The site on this type II toxin-antitoxin system RelE/ParE family toxin, from an unclassified Brevundimonas, posed a mixed chemical problem. A binder had to meet the edge of a strand and a helical surface where arginines, aspartates and hydrophobic side chains lay close together.

The target sequence: MAKLRVSRAARADMRGLFRQSVEMFGLRQADAYVASLQDTLDLIATYPKSNRERDDTAPPVRVHPHRAHVIVYALNDQGVLVLRI

The starting binder, a 124-residue nanobody: DVQLVESGGGLVHPGGSLRLSCAASGRLSSRSAIGWFRQAPGKDREFVAAIGWKTNIMYYADSVQGRFTISRDNDKNSVYLQMNSLKPEDTAVYYCAAINNPANVEDENFYDYWGRGTQVTVSS

Computed backbone of the complex, before any changes:
């Protein structure tokens, strides 16, 4: 598995998603949503090259869908950096 | 019924390195994370870094990014914080803590279990 770091912006995105999920569905469902998000992050760390690099961004990024959201990440020699969710 | 014990604190000169250890006992779920917080005298406790208990998902505060490295040894049920290029501003009591759902890794109020802390002093 590649190392995976979550950027400050992505951490803020996770807090917002959690807060939104609590408001809409309650705490139990919000916890389940975060758990599924972590599973998707593990999948990205296991197969980081399975999503192609986009050539319409600077710097180039990769995207992976997760339910109603998209995980935006970069892959380099240091591993995976999650930029946005 | 999770217990966390920190070790490895001490006195070091600026630019030096220290490695903190957090030994965990009891039952942590595969979805938990272990985090490090620090509290300098007269300041609020602040987030430093966190790592998934069964994952390689890592989180770092901006103030330590590039200088500190968090890691885990599953055989020893331990999490480590390697602190390099230490500055006087890093002087604090460092606490190990566990969170069951790491959606809010930076918010100390979401951590259910806490160690007693270990003192790190960076002084010339």
């Amino acid at each position: 598995m590649a190392k995976l770091r979550v950027s400050r912006a992505a951490r803020a995105d996770m807090r917002g998603l959690f807060r939104q999920s609590v408001e809409m569905f309650g705490l139990r469902q919000a916890d389940a949503y975060v758990a599924s998000l972590q599973d998707t992050l593990d999948l990205i760390a296991t197969y980081p090259k399975s999503n192609r690099e986009r050539d319409d961004t600077a710097p180039p990024v990769r995207v992976h869908p997760h339910r109603a959201h998209v995980i935006v990440y970069a892959l380099n020699d240091q591993g995976v950096l999650v930029l946005r969710i | 019924d999770v217990q966390l014990v920190e070790s490895g604190g001490g006195l070091v000169h600026p630019g030096g390195s220290l490695r903190l250890s957090c030994a965990a006992s009891g039952r942590l779920s595969s979805r938990s994370a272990i985090g490090w917080f620090r509290q300098a005298p007269g300041k609020d406790r602040e987030f430093v870094a966190a790592i998934g208990w069964k994952t390689n998902i890592m989180y770092y505060a901006d103030s330590v990014q590039g200088r500190f490295t968090i890691s885990r040894d599953n055989d020893k049920n331990s999490v480590y914080l390697q602190m390099n290029s230490l500055k006087p501003e890093d002087t604090a009591v460092y606490y190990c803590a566990a969170i069951n759902n790491p959606a809010n890794v930076e918010d100390e109020n979401f951590y259910d279990y806490w160690g007693r802390g270990t003192q790190v002093t960076v002084s010339s």

All structures and outcomes here were computed rather than measured, with each swap judged by how a model rated the predicted interface. Residues are numbered sequentially along each chain, not by an antibody scheme.

At the start, the binder's CDR2 loop paired with the target's strand at L4 and V6. CDR3 lay across the helices, near target R11, R15, F18, V34 and Q38, while CDR1 reached target A35 and D39.

## Design 1: E106->G

The swap E106->G, in CDR3, was computed to be strongly unfavorable relative to the start. The glutamate had packed against target R11 and formed salt bridges with R11 and R15. Glycine has no side chain to do either, and the model could no longer place the binder reliably. Losing the charge was the likely cause, although added loop flexibility may have contributed.

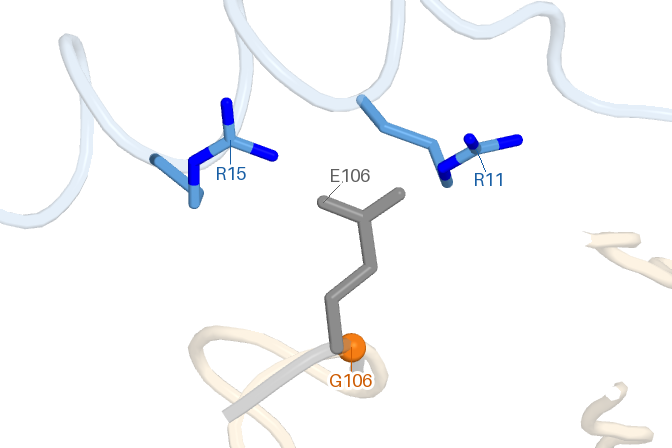
E106->G overlaid on the earlier pose near target R11 and R15, with the old side chain gray, the new one orange and target residues blue. Throughout, dashed lines are the polar contacts of just the one model drawn; the discussion ignores those that don't recur across predictions.

## Design 2: Y59->F

With Y59->F in CDR2, the design scored far below the start. The tyrosine had rested against target V6 and R11, and the variant had no dependable docking position. Phenylalanine keeps the ring and lacks only the hydroxyl, so that group appeared to matter, though the starting contacts did not show why.

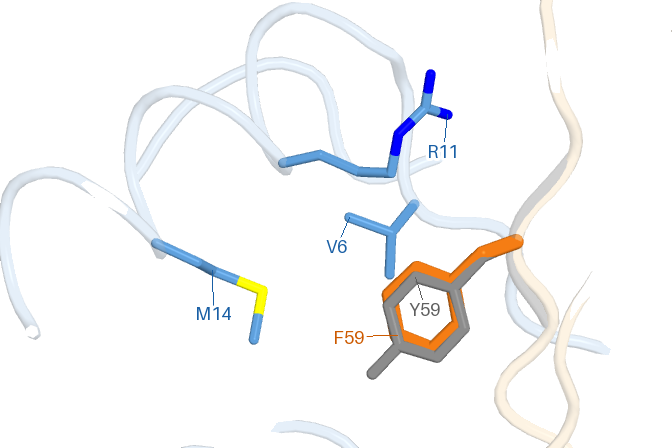
Y59->F overlaid on the earlier pose, with target V6, R11 and M14.

## Design 3: V105->I and E106->K

Together, the CDR3 swaps V105->I and E106->K made a much poorer predicted binder than the start, with no settled binding mode. Binder V105 had only grazed target R11, whereas E106 had been paired with R11 and R15. A lysine facing those arginines would replace attraction with repulsion. That made it the likelier culprit, but the isoleucine was never tested alone.

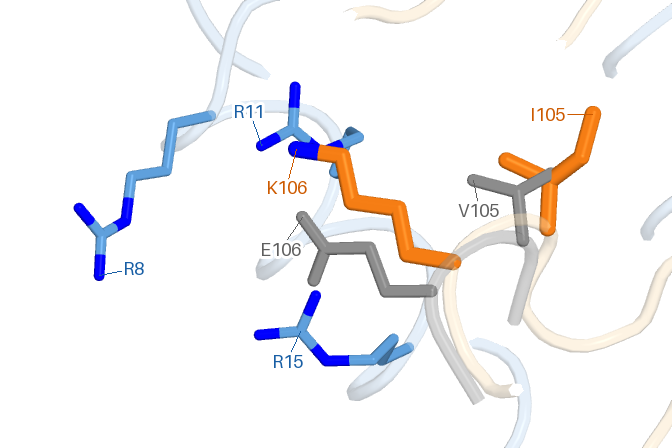
V105->I and E106->K overlaid on the earlier pose, with target R8, R11 and R15.

## Design 4: R31->Q

R31->Q, in CDR1, came out far behind the start in the prediction. The arginine had lain against target A35 and made a salt bridge with D39. Glutamine can donate hydrogen bonds, but it is shorter and neutral. The complex became uncertain, suggesting that this position needed arginine's charge or reach.

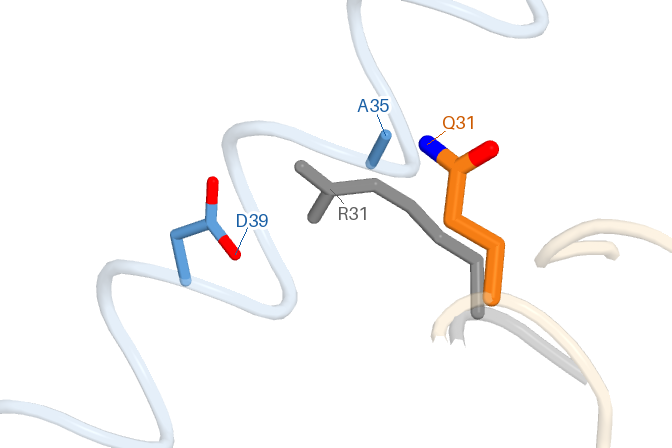
R31->Q overlaid on the earlier pose, with target A35 and D39.

## Design 5: N101->E and N104->Y

The calculation heavily disfavored the CDR3 pair N101->E and N104->Y, so the start remained the best design so far. Binder N101 had hydrogen-bonded to target D31 and touched V34, while N104 had leaned on target R15. The variant gave no trustworthy arrangement to inspect. Glutamate might have been repelled by target D31, or tyrosine might have fitted poorly, and the two effects could not be separated.

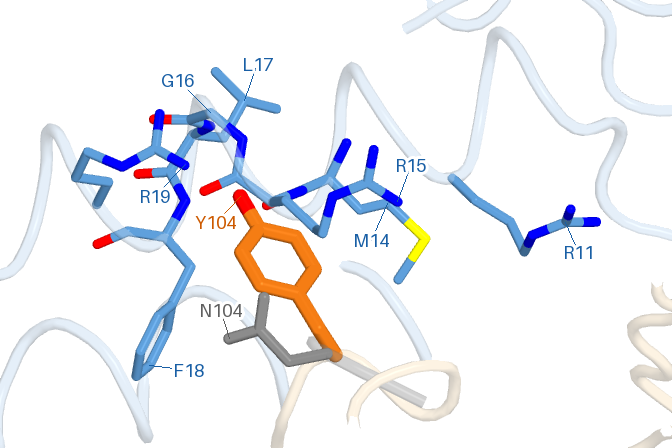
N104->Y overlaid on the earlier pose, with target R11 and the stretch from M14 to R19.

## Design 6: M58->L

M58->L, in CDR2, scored above the start and was carried forward. The methionine had packed on target K3 while its backbone hydrogen-bonded to the backbone of L4 and V6. Leucine preserved all of this and also packed on target R5. Lysine and arginine have hydrocarbon stems beneath their charged tips, and a branched leucine plausibly covered those stems better.

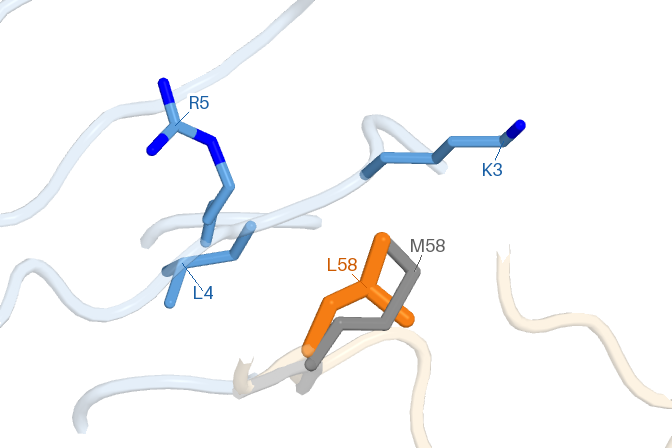
M58->L beside target K3, L4 and R5.

## Design 7: P102->K

P102->K, in CDR3, fell far below the best design so far in the prediction. The proline had sat in light contact with target M14, V34 and Q38, and with lysine the binder's placement became doubtful. A long, charged side chain may have been hard to accommodate in this partly hydrophobic spot.

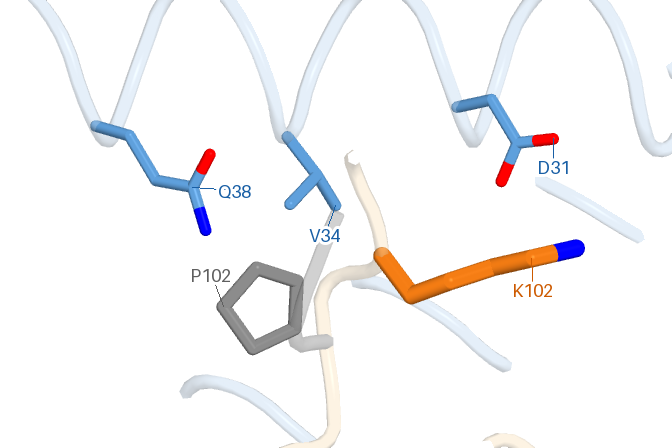
P102->K with target D31, V34 and Q38.

## Design 8: R31->F and Y59->V

Combining R31->F in CDR1 with Y59->V in CDR2 was computed to be highly unfavorable against the best design so far, and no convincing complex emerged. Phenylalanine could not replace the arginine's salt bridge with target D39. Valine lacked the ring that had packed on target V6 and R11, as well as the hydroxyl. In the parent design, binder Y59 had also hydrogen-bonded to target Q38, a possible clue to the earlier Y59->F result. Either swap could have caused the drop.

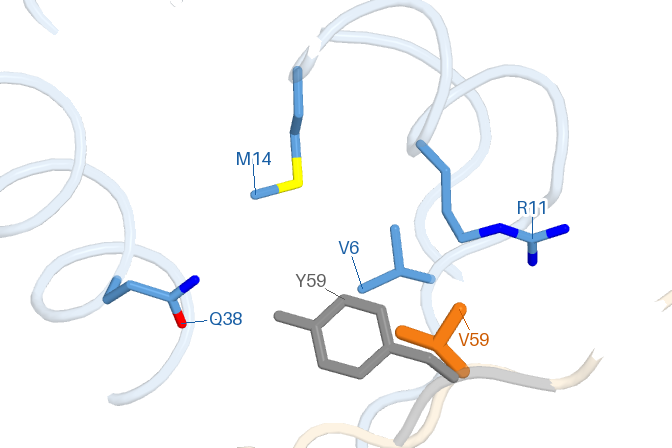
Y59->V overlaid on the earlier pose, with target V6, R11, M14 and Q38.

## Design 9: E106->D

E106->D gave a better predicted binder than the best design so far and was kept alongside L58. Aspartate retained the salt bridges with target R11 and R15, although the packing on R11 disappeared, as did binder F110's contact with target F18. The contacts alone therefore did not explain the gain. Perhaps the shorter acid held its charge in place with less freedom to lose on binding. Together with the glycine and lysine variants, it pointed to negative charge as the key property here.

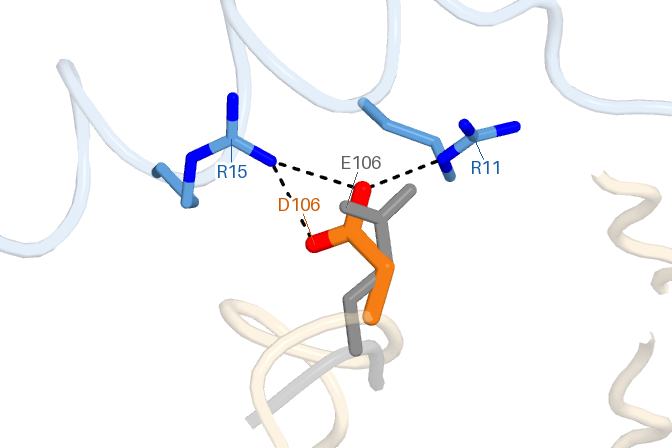
E106->D beside target R11 and R15.

## Design 10: P102->V and N104->F

The CDR3 pair P102->V and N104->F came out ahead in the prediction and joined L58 and D106 in the best design so far. Valine packed on target Q38, as proline had. Where the asparagine had only brushed target R15 and F18, phenylalanine packed against R15, F18 and R19. An aromatic ring suits such a patch because it can lie against both another ring and the flat ends of arginines.

Elsewhere, binder R31 gained a hydrogen bond to the backbone of target A35, while binder Q65 and A103 lost their packing on target R5 and V34, respectively. The new ring offered an appealing explanation, but neither swap was tested alone.

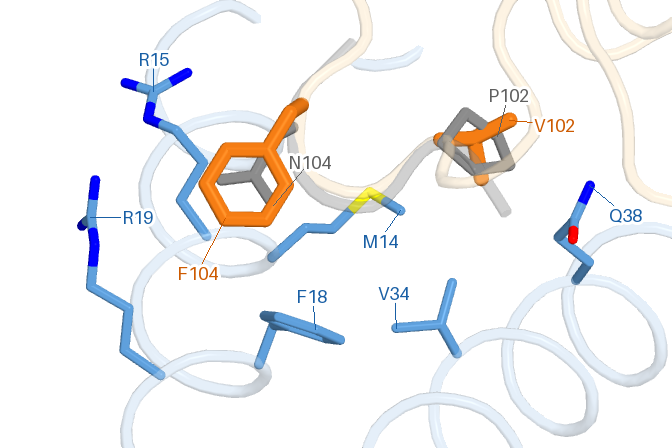
P102->V and N104->F among target M14, R15, F18, R19, V34 and Q38.

## Design 11: A103->V

A103->V, in CDR3, was disfavored by the calculation relative to the best design so far. Alanine had packed on target M14 and F18, whereas valine met R15, F18 and V34. Binder L58 gained contact with target L4, but binder R31 lost its hydrogen bonds to target A35 and Q38, and binder N101 left target F18. The extra bulk seemed to nudge the whole interface, showing that more local packing can carry a cost elsewhere.

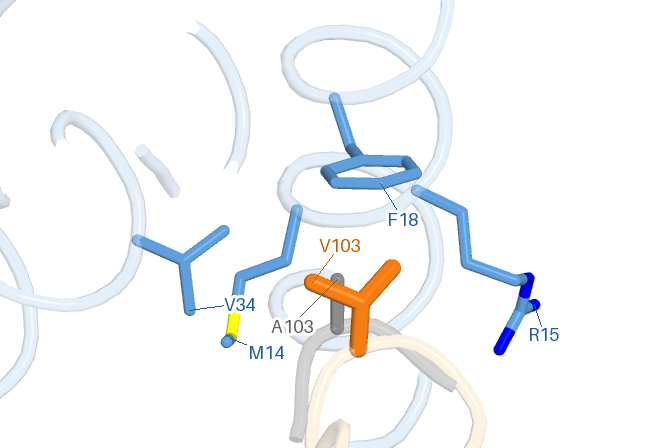
A103->V with target M14, R15, F18 and V34.

## Design 12: Y59->R

Y59->R made a far poorer predicted binder than the best design so far. The tyrosine's packing on target V6 and R11 gave way to an unresolved docking position. Arginine would have brought positive charge beside target R11, but the neutral phenylalanine had also fared badly. The broader inference was that this site suited tyrosine's particular combination of ring and hydroxyl.

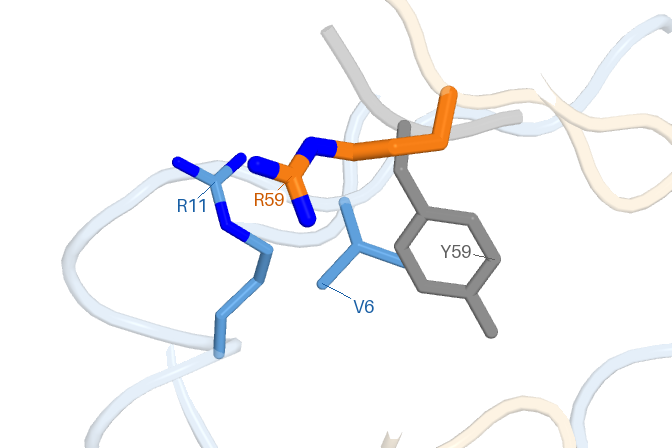
Y59->R with target V6 and R11.

## Design 13: V102->S

V102->S scored below the best design so far. Valine had packed on target Q38, while the smaller, polar serine made only glancing contact with M14, V34 and Q38. Binder R31 also lost its hydrogen bond to the backbone of target A35. Read alongside the lysine variant, this suggested that the position preferred a compact nonpolar side chain.

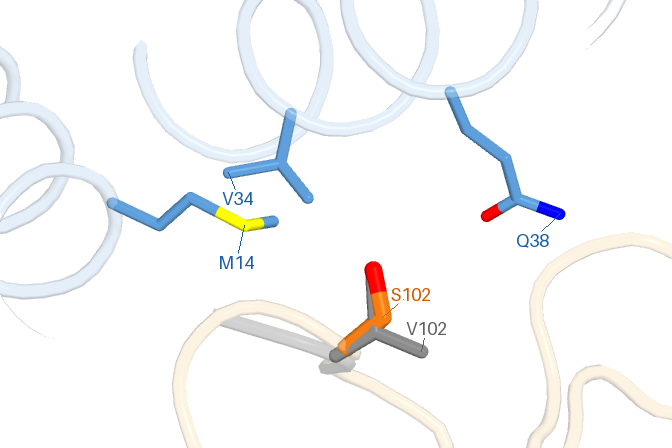
V102->S with target M14, V34 and Q38.

## Design 14: N101->V

N101->V came out behind the best design so far in the prediction. By this stage the asparagine packed on target F18, and valine did the same. Binder I57 gained packing on target Q38, while binder R31 again lost its hydrogen bond to target A35. The local contacts offered no clear explanation, though a branched valine might have altered the shape of CDR3.

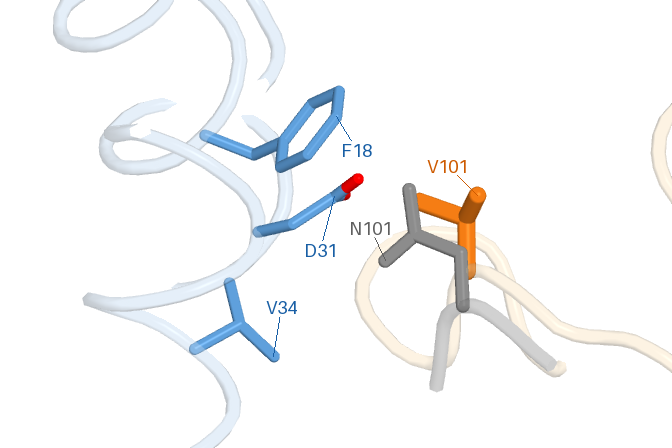
N101->V with target F18, D31 and V34.

## Design 15: F104->R

F104->R was computed to be unfavorable compared with the best design so far. Phenylalanine had spanned target R15, F18 and R19, but arginine packed only on R15. Binder Q65 and A103 regained packing on target R5 and V34, while binder R31, L58 and D106 lost contacts with target Q38, R5 and R11, respectively. A positive side chain probably suited this arginine-lined patch less well than a nonpolar ring.

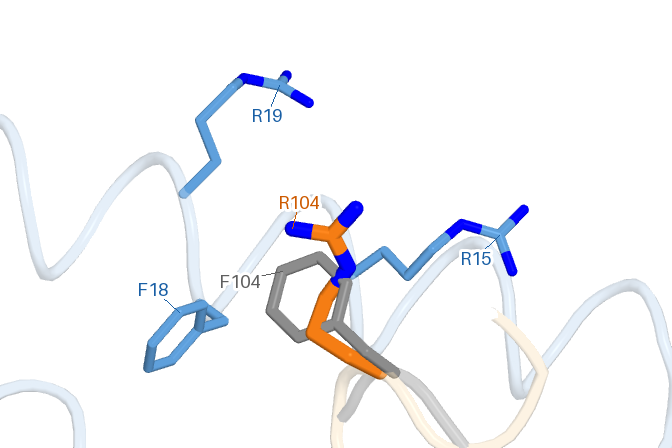
F104->R with target R15, F18 and R19.

## Design 16: Y59->R and A103->V

Made together, Y59->R and A103->V scored far below the best design so far, with no reliable placement of the binder. They replaced the tyrosine against target V6 and R11 and the alanine against target M14 and F18. Each swap had been unfavorable alone, and the arginine had been enough for a large drop. The valine did not compensate for it.

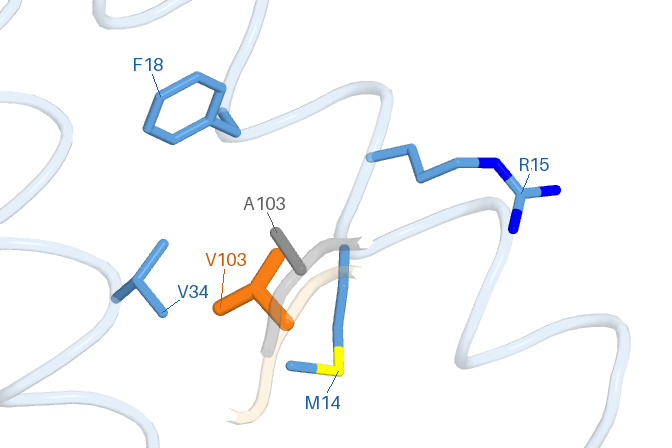
A103->V overlaid on the earlier pose, with target M14, R15, F18 and V34.

## Design 17: L58->M and V102->Y

The pair L58->M and V102->Y was strongly disfavored by the calculation against the best design so far. Methionine kept leucine's packing on target K3 and R5 and the backbone pairing with L4 and V6. Tyrosine packed on target Q38 and added a hydrogen bond to it, and binder S30 gained one too. However, binder R31 lost its hydrogen bonds to target A35 and Q38, and binder N101 lost contact with target F18. The large ring may have displaced its neighbors, but methionine had already scored below leucine, so the blame could not be assigned to tyrosine alone.

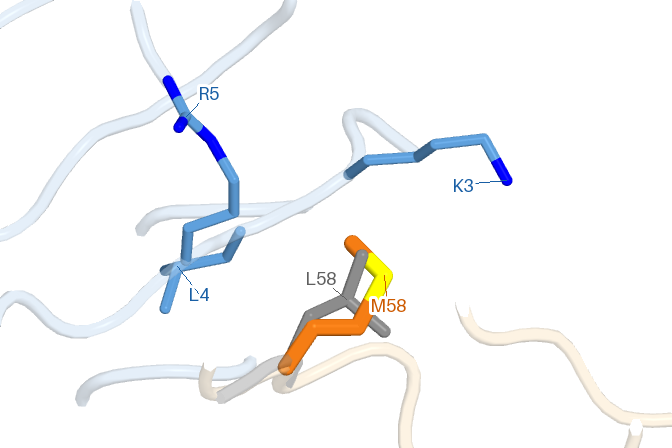
L58->M beside target K3, L4 and R5.

## What this target wanted from a binder

The best design overall was design 10, carrying M58->L, P102->V, N104->F and E106->D. It scored far above the start, and its interface was predicted with confidence.

Its sequence: DVQLVESGGGLVHPGGSLRLSCAASGRLSSRSAIGWFRQAPGKDREFVAAIGWKTNILYYADSVQGRFTISRDNDKNSVYLQMNSLKPEDTAVYYCAAINNVAFVDDENFYDYWGRGTQVTVSS

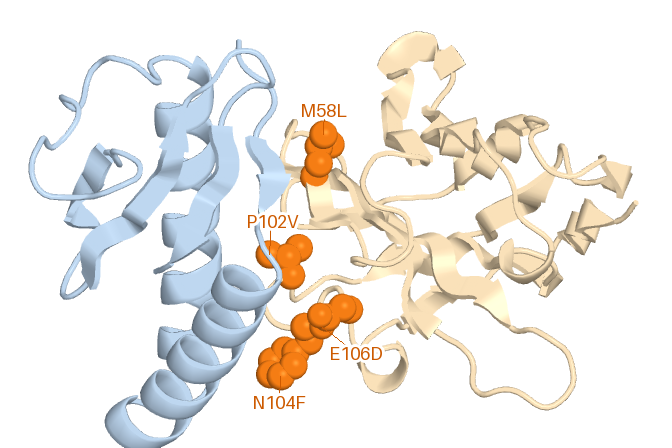
The final complex, with the target pale blue, the binder pale orange and side chains that differ from the start as orange spheres.

The predictions favored a CDR2 backbone paired with the target's strand at L4 and V6, with binder L58 covering the stems of target K3 and R5, and binder Y59 against target V6 and R11. They also favored complementary charges: binder R31 facing target D39, and an acid at binder position 106, preferably aspartate, facing target R11 and R15.

Along the rest of CDR3, the calculation preferred asparagine at 101 near target F18, a compact nonpolar residue at 102 against target Q38, a small alanine at 103 against target M14 and F18, and phenylalanine at 104 across target R15, F18 and R19.

The changes to avoid, according to the predictions, were removing the charge at binder position 31 or 106, replacing Y59 even with phenylalanine, enlarging A103, and putting a positive side chain at 102, 104 or, probably, 106.